# Refining a minibinder against a DUF440 domain-containing protein

The target was a DUF440 domain-containing protein.

Target sequence: MSNVLALKFSNAEPDQLLGTLSVEEVMEVLKERVRSEVVEEVRGDYQGQIDDLECQLDEEGDWRNDAESWECDAIGLYRAIEAAIELPWTEGLPLLRQAMAEYGKDID

Starting binder sequence: SDMETAVMGFYPVLKMNLKMLLSSEDEGVSSKKKKKKLNKMKKLISDLLDAADRGDLEEVIKVFIELAKMAN

The predicted pose of the binder on its target:
Amino acid sequence: MSNVLALKFSNAEPDQLLGTLSVEEVMEVLKERVRSEVVEEVRGDYQGQIDDLECQLDEEGDWRNDAESWECDAIGLYRAIEAAIELPWTEGLPLLRQAMAEYGKDID
Amino acid sequence: SDMETAVMGFYPVLKMNLKMLLSSEDEGVSSKKKKKKLNKMKKLISDLLDAADRGDLEEVIKVFIELAKMAN
């Protein structure tokens, strides 16, 4: 059922979606669309690389010196989201805002 | 609530986009492209947080849709 909705609205514009669907339906279509496209472009090799990056986070003292600034920020935001998902949505927002204070500045 | 639904949907999509960004290894030009994508994601996160603080559900959903489009 959700796959049929995703097919129907795969090329819809944002304003059109808001005008025809409930919030829940819009979110399910968008989640399925993102999930489908990510899985198709990302393979098993992807998981191995993620595991390596997570190990680097565990060795926190050295990753800052070896990684580019954008990687440090992306890892910091990623870890904050992992924590926020585990929390009620109202508690996750301050956590993410705190992470944005540390990792959210634009990178040249 | 609808705000809860939108925010709780945003987190997994953002997590997936960051995971994809970190896992791509192939190209020196892609490093600059990755920085640009990350800066855009930072902007969307900031917009989401601000919209959620003022209770603007419509803006939260619009920010979410923009994030979902980045996966393409």
């Amino acid at each position: 059922m959700s796959n049929v909705l995703a097919l129907k609205f795969s090329n819809a514009e944002p304003d059109q979606l808001l005008g025809t669907l409930s919030v829940e339906e819009v979110m399910e279509v968008l989640k399925e669309r993102v999930r489908s496209e990510v899985v198709e472009e990302v393979r098993g090799d992807y998981q191995g690389q993620i595991d390596d990056l997570e190990c680097q986070l565990d060795e926190e003292g050295d990753w800052r010196n070896d990684a580019e600034s954008w990687e440090c920020d992306a890892i910091g935001l990623y870890r904050a989201i992992e924590a926020a998902i585990e929390l009620p949505w109202t508690e996750g927002l301050p956590l993410l805002r705190q992470a944005m204070a540390e990792y959210g500045k634009d990178i040249d | 609530s609808d705000m809860e639904t939108a925010v709780m949907g945003f987190y997994p999509v953002l997590k997936m986009n960051l995971k994809m960004l970190l896992s791509s290894e192939d190209e020196g030009v892609s490093s600059k492209k990755k920085k640009k994508k990350l800066n855009k994601m930072k902007k969307l996160i900031s917009d989401l947080l601000d919209a959620a603080d003022r209770g603007d559900l419509e803006e939260v959903i619009k920010v979410f849709i923009e994030l979902a489009k980045m996966a393409n």

All the structures and binding effects that follow were computed, not measured.

## Along the binder's first two helices

In trial 1, the binder substitutions E4Q/Y11A/S23I decreased predicted affinity. Binder Y11 had rested against target A84 and I85 and hydrogen-bonded to the backbone of L93, whereas alanine reached only I85. Binder Q4 also gave up the glutamate's contact with target W89. These losses may have outweighed the new reach of binder I23 to target Q49 and I50.

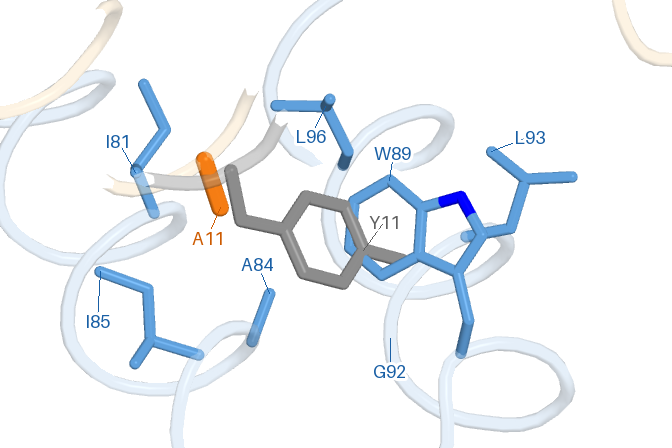
Y11A is shown near target A84, I85 and L93, with the old side chain gray, the new one orange and target residues blue. Here and below, any dashes link polar atoms that lie close in one sampled model; the text goes by what most predictions agree on, which may be fewer bonds.

Trial 2, Y11F/K42F, also came out behind the starting design in the prediction. Binder F11 kept its packing but lost the hydrogen bond. Binder K42 had formed a salt bridge with target D73 and hydrogen bonds to the backbones of Y103 and K105. A phenyl ring can supply neither, a plausible cost, though the two substitutions were not separated.

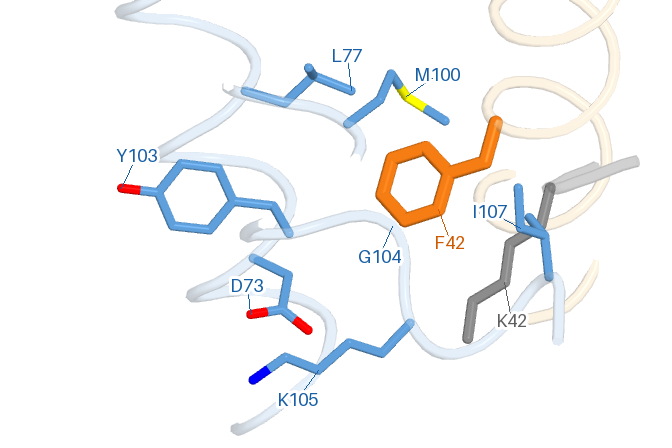
K42F is shown with target D73, L77, Y103 and K105.

## Around the target's N-terminal half

With G9A/E58R in trial 3, predicted affinity was essentially unchanged. Binder G9 had only grazed target K31, and alanine found no lasting partner. In the third helix, binder R58 brushed target D15 and L18 without forming a salt bridge. Both positions seemed peripheral, and neither substitution was kept.

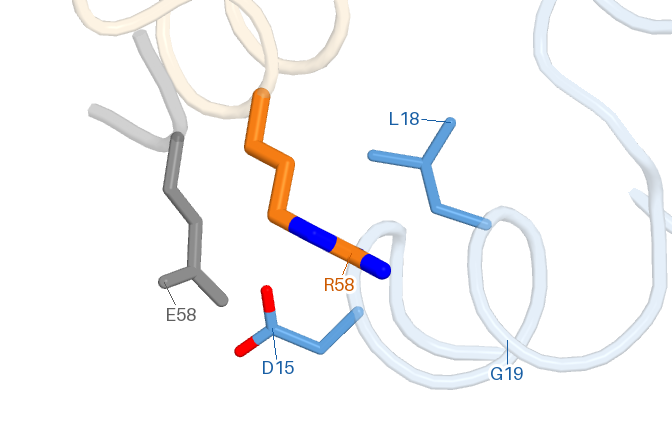
E58R is shown with target D15, L18 and G19.

Trial 4, D2V/M20T, was expected to be a weaker binder. Valine removed a like-charge pairing with target E24, but also the contact with V23. Threonine lost the methionine's faint contacts around target V38 and Y46. Any relief from repulsion was apparently not enough to compensate.

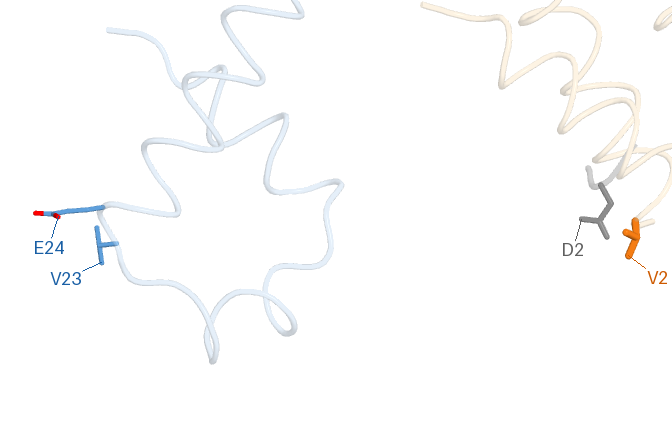
D2V is shown with target V23 and E24.

A6V/L57F, in trial 5, came out about level in the prediction. The larger side chains firmed up marginal contacts, binder V6 with target M27 and binder F57 with target V23. Extra hydrophobic packing here brought no evident benefit, and the starting sequence remained the best design so far.

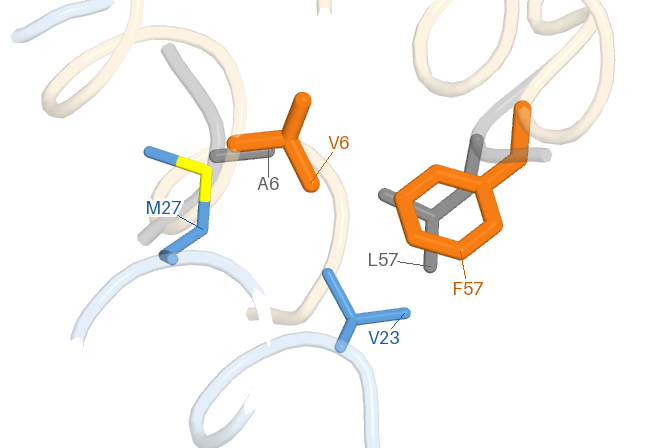
A6V/L57F is shown with target V23 and M27.

## The hydrophobic surface from target W70 to L93

In trial 6, Y11L/P12Y increased predicted affinity. Binder L11 kept target I85 but gave up A84 and the hydrogen bond to L93, so that bond was evidently dispensable. Binder Y12 settled against target I85, which proline had only skimmed, and the binder moved on the target. Removing a proline from within the first helix may also have helped, since proline interrupts helical hydrogen bonding. Neither substitution could be credited alone, and both were carried forward.

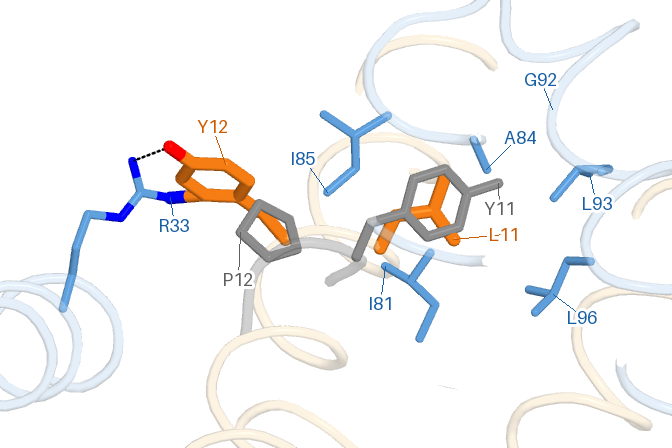
Y11L/P12Y is shown with target I81, A84, I85 and L93.

Trial 7 added L38M/A52V and fell behind this new best design so far in the prediction. Binder M38 retained target W70 and A74 and reached D73, while binder V52 met target L93 more fully than alanine had. However, the pose changed, separating binder K35 from target I107 and binder N39 from target D106. The local gains may have come at the expense of the target's C-terminal tail.

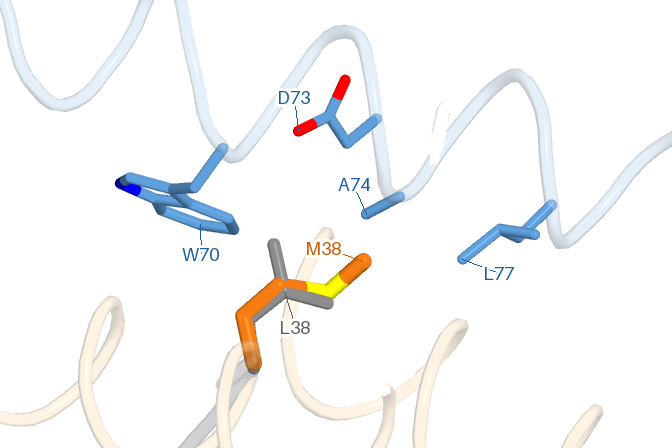
L38M is shown with target W70, D73 and A74, the old binder overlaid on the new pose.

Predicted affinity also decreased with A52V/A71L in trial 8. Valine again leaned on target L93, and binder L71 reached target R33 from a previously unengaged position. The same tail contacts disappeared. The recurrence cast suspicion on valine, whose branched side chain suits helices less than alanine, but A52V was never tested alone.

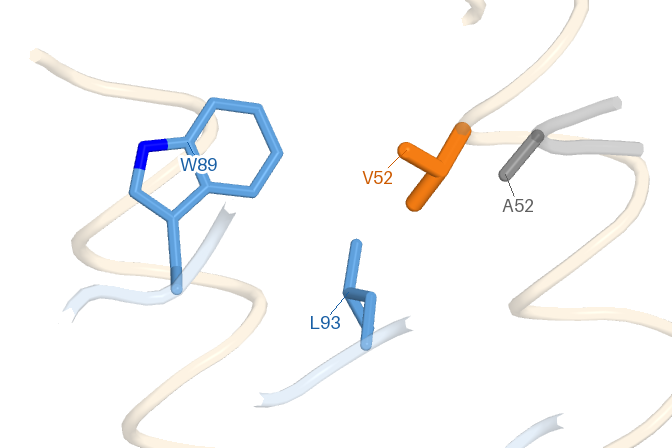
A52V is shown with target W89 and L93.

## The binder's N-terminus and first helix

Trial 9, D2W/M20I/E25H, gave what was expected to be a weaker binder. None of these positions had a steady partner beforehand. Afterwards, binder W2 skimmed target M27, binder I20 remained free, and binder H25 met target E54. The binder also shifted and lost tail contacts through K35 and N39, which may have mattered more.

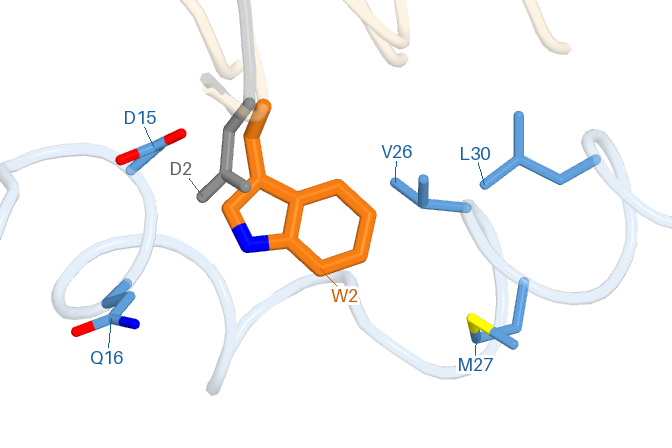
D2W is shown with target V26, M27 and L30, the old binder overlaid on the new pose.

In trial 10, S1P/E4A/L14R decreased predicted affinity sharply. Binder position 1 stayed off the target, and binder A4 still touched target W89. Binder R14 lay against target I81 as leucine had, but now brought a charge to a hydrophobic patch. Stripping water from an unpaired charge is costly, making L14R the likeliest cause, though not an isolated one.

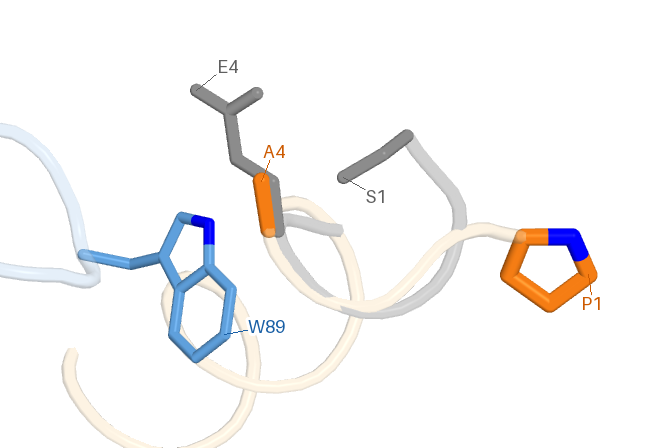
S1P/E4A is shown with target W89, the old binder overlaid on the new pose.

## Around target W70

S31Q/L38M, trial 11, came out behind in the prediction. Where serine had hardly reached target W70, binder Q31 packed against it and formed a hydrogen bond. Binder M38 again added target D73. Yet binder K35 and N39 lost tail contacts, including a hydrogen bond to the backbone of target I107, suggesting another poor trade.

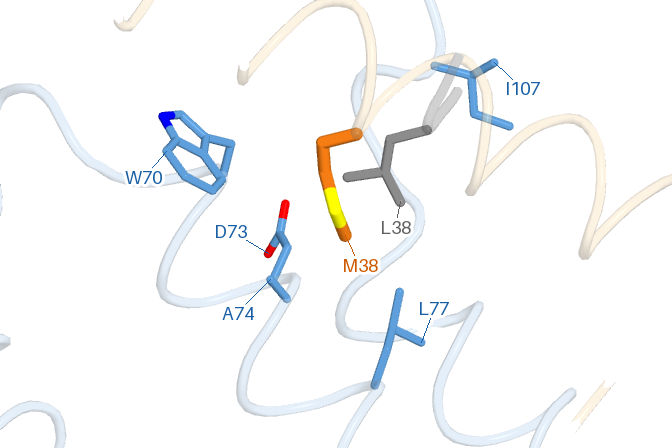
L38M is shown with target W70, D73, A74 and I107.

Trial 12, T5P/L21M/S31Q, was expected to be a stronger binder. Binder Q31 again hydrogen-bonded to target W70 and now touched A67 too. Binder M21 preserved leucine's contact with target W70, while binder position 5 had no steady partner before or after. This time the tail stayed engaged. Glutamine's reach may have paid off under that condition, although its companions differed from trial 11 and could have contributed. All three substitutions entered the best design so far.

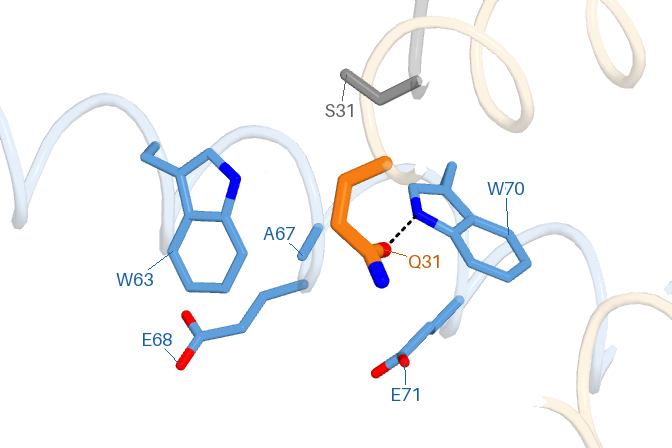
S31Q is shown with target A67, W70 and E71.

With L38M/K43R/A52V in trial 13, predicted affinity dropped. Each substitution added packing, against target D73, I107 and L93 respectively. Meanwhile binder K35 lost target I107 and D108, including a backbone hydrogen bond to the latter. As in trials 7 and 11, M38 accompanied a disturbed tail, suggesting that leucine fitted better.

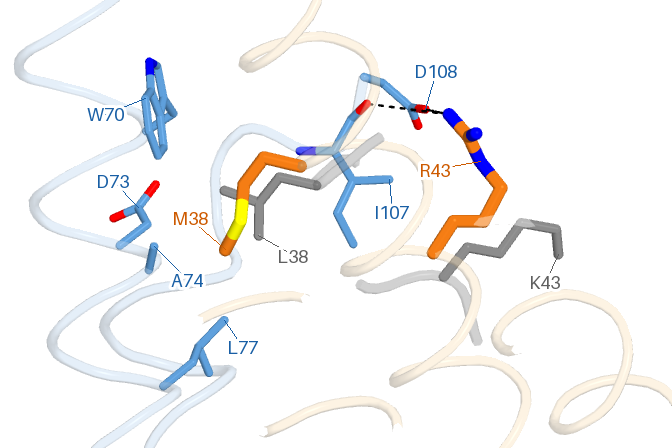
L38M/K43R is shown with target W70, D73, I107 and D108.

## The edges of the interface

Trial 14, K19A/E66Q, made little difference to predicted affinity and was not kept. Alanine lost most of the contact between binder K19 and target Y78, while binder position 66 stayed clear of the target. The lysine's packing thus appeared to matter little, though a new hydrogen bond from binder E4 to the backbone of target W89 could have masked a loss.

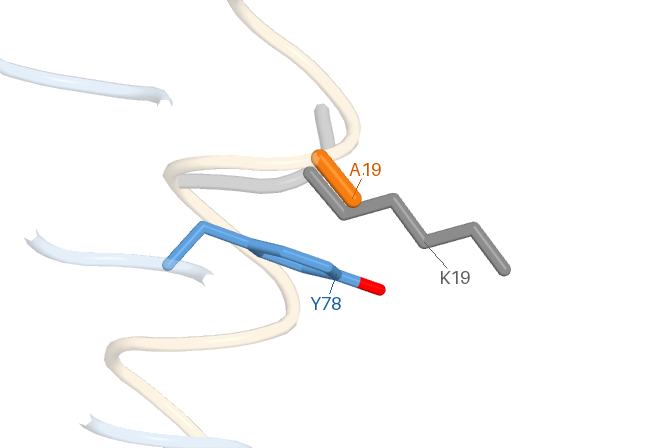
K19A is shown with target Y78.

M20K/K43R/K69A left trial 15 behind in the prediction. Binder positions 20 and 69 made no lasting contact in either form. As in trial 13, binder R43 reached target I107 while binder K35 let go of the tail. Arginine may have competed for that segment.

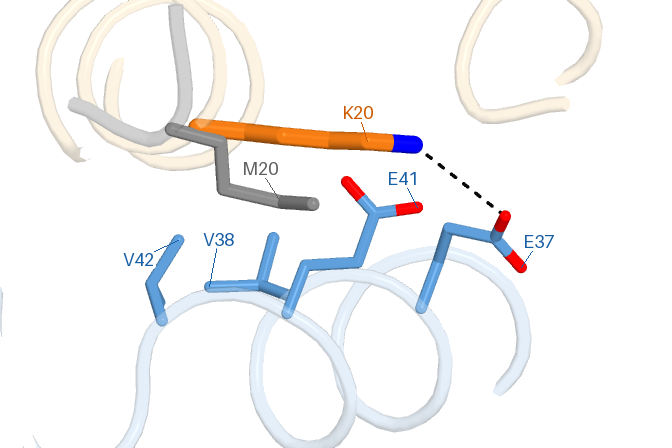
M20K is shown with target E37, V38, E41 and V42, the old binder overlaid on the new pose.

In trial 16, V29M/S46K decreased predicted affinity. Binder position 29 remained unengaged, and binder K46 merely brushed target M100, as serine had, along with I107. Binder K35 again lost target I107 and D108, a possible cause that the substitutions' own contacts did not clearly explain.

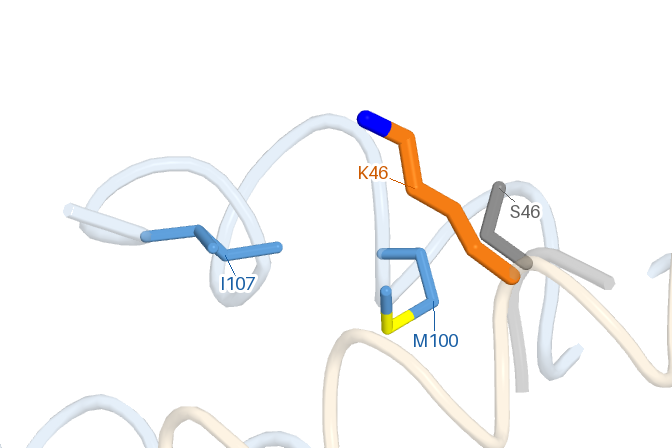
S46K is shown with target M100 and I107.

## The interface as a whole

The best design overall came from trial 12 and carried T5P/Y11L/P12Y/L21M/S31Q. It came out far ahead of the start in the prediction, with a confidently modelled interface.

Final binder sequence: SDMEPAVMGFLYVLKMNLKMMLSSEDEGVSQKKKKKKLNKMKKLISDLLDAADRGDLEEVIKVFIELAKMAN

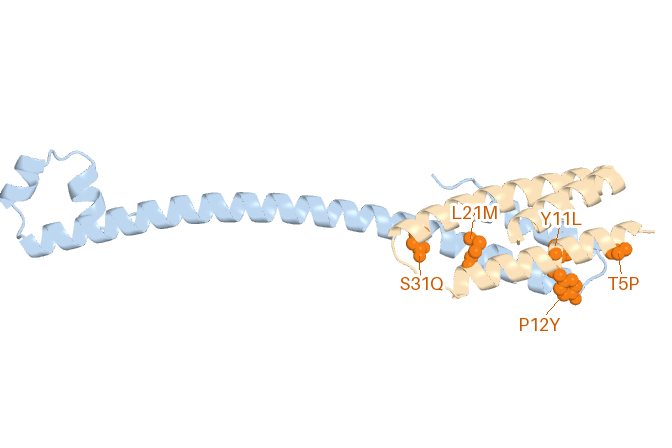
The final complex is shown with the target pale blue, the binder pale orange and side chains that differ from the start as orange spheres.

What did this target want? The predictions favored two binder helices lying against its C-terminal half. On the first, they favored nonpolar or aromatic side chains: binder M3, V7 and M8 against target W89, binder L11 and Y12 against target I85, and binder L14, L18 and L22 along the target helix from I81 back to W70. Target W70 was also surrounded by binder M21, L38 and the hydrogen-bonding Q31.

On the second helix, the favored design combined packing with specific polar partners. Binder I45 and L49 covered target L93, L96 and M100, and the acidic binder D50 and D53 paired with target R97, though none of these was varied. Binder K35 and K42 formed salt bridges to target D66 and D73 respectively and, with binder N39, hydrogen-bonded to the tail's backbone.

With the caution that substitutions always came in groups, the predictions disfavored a charge at binder position 14, an aromatic replacement for K42, and designs containing L38M, K43R or A52V. Most consistently, they favored keeping the hold on the target's tail over adding contacts elsewhere.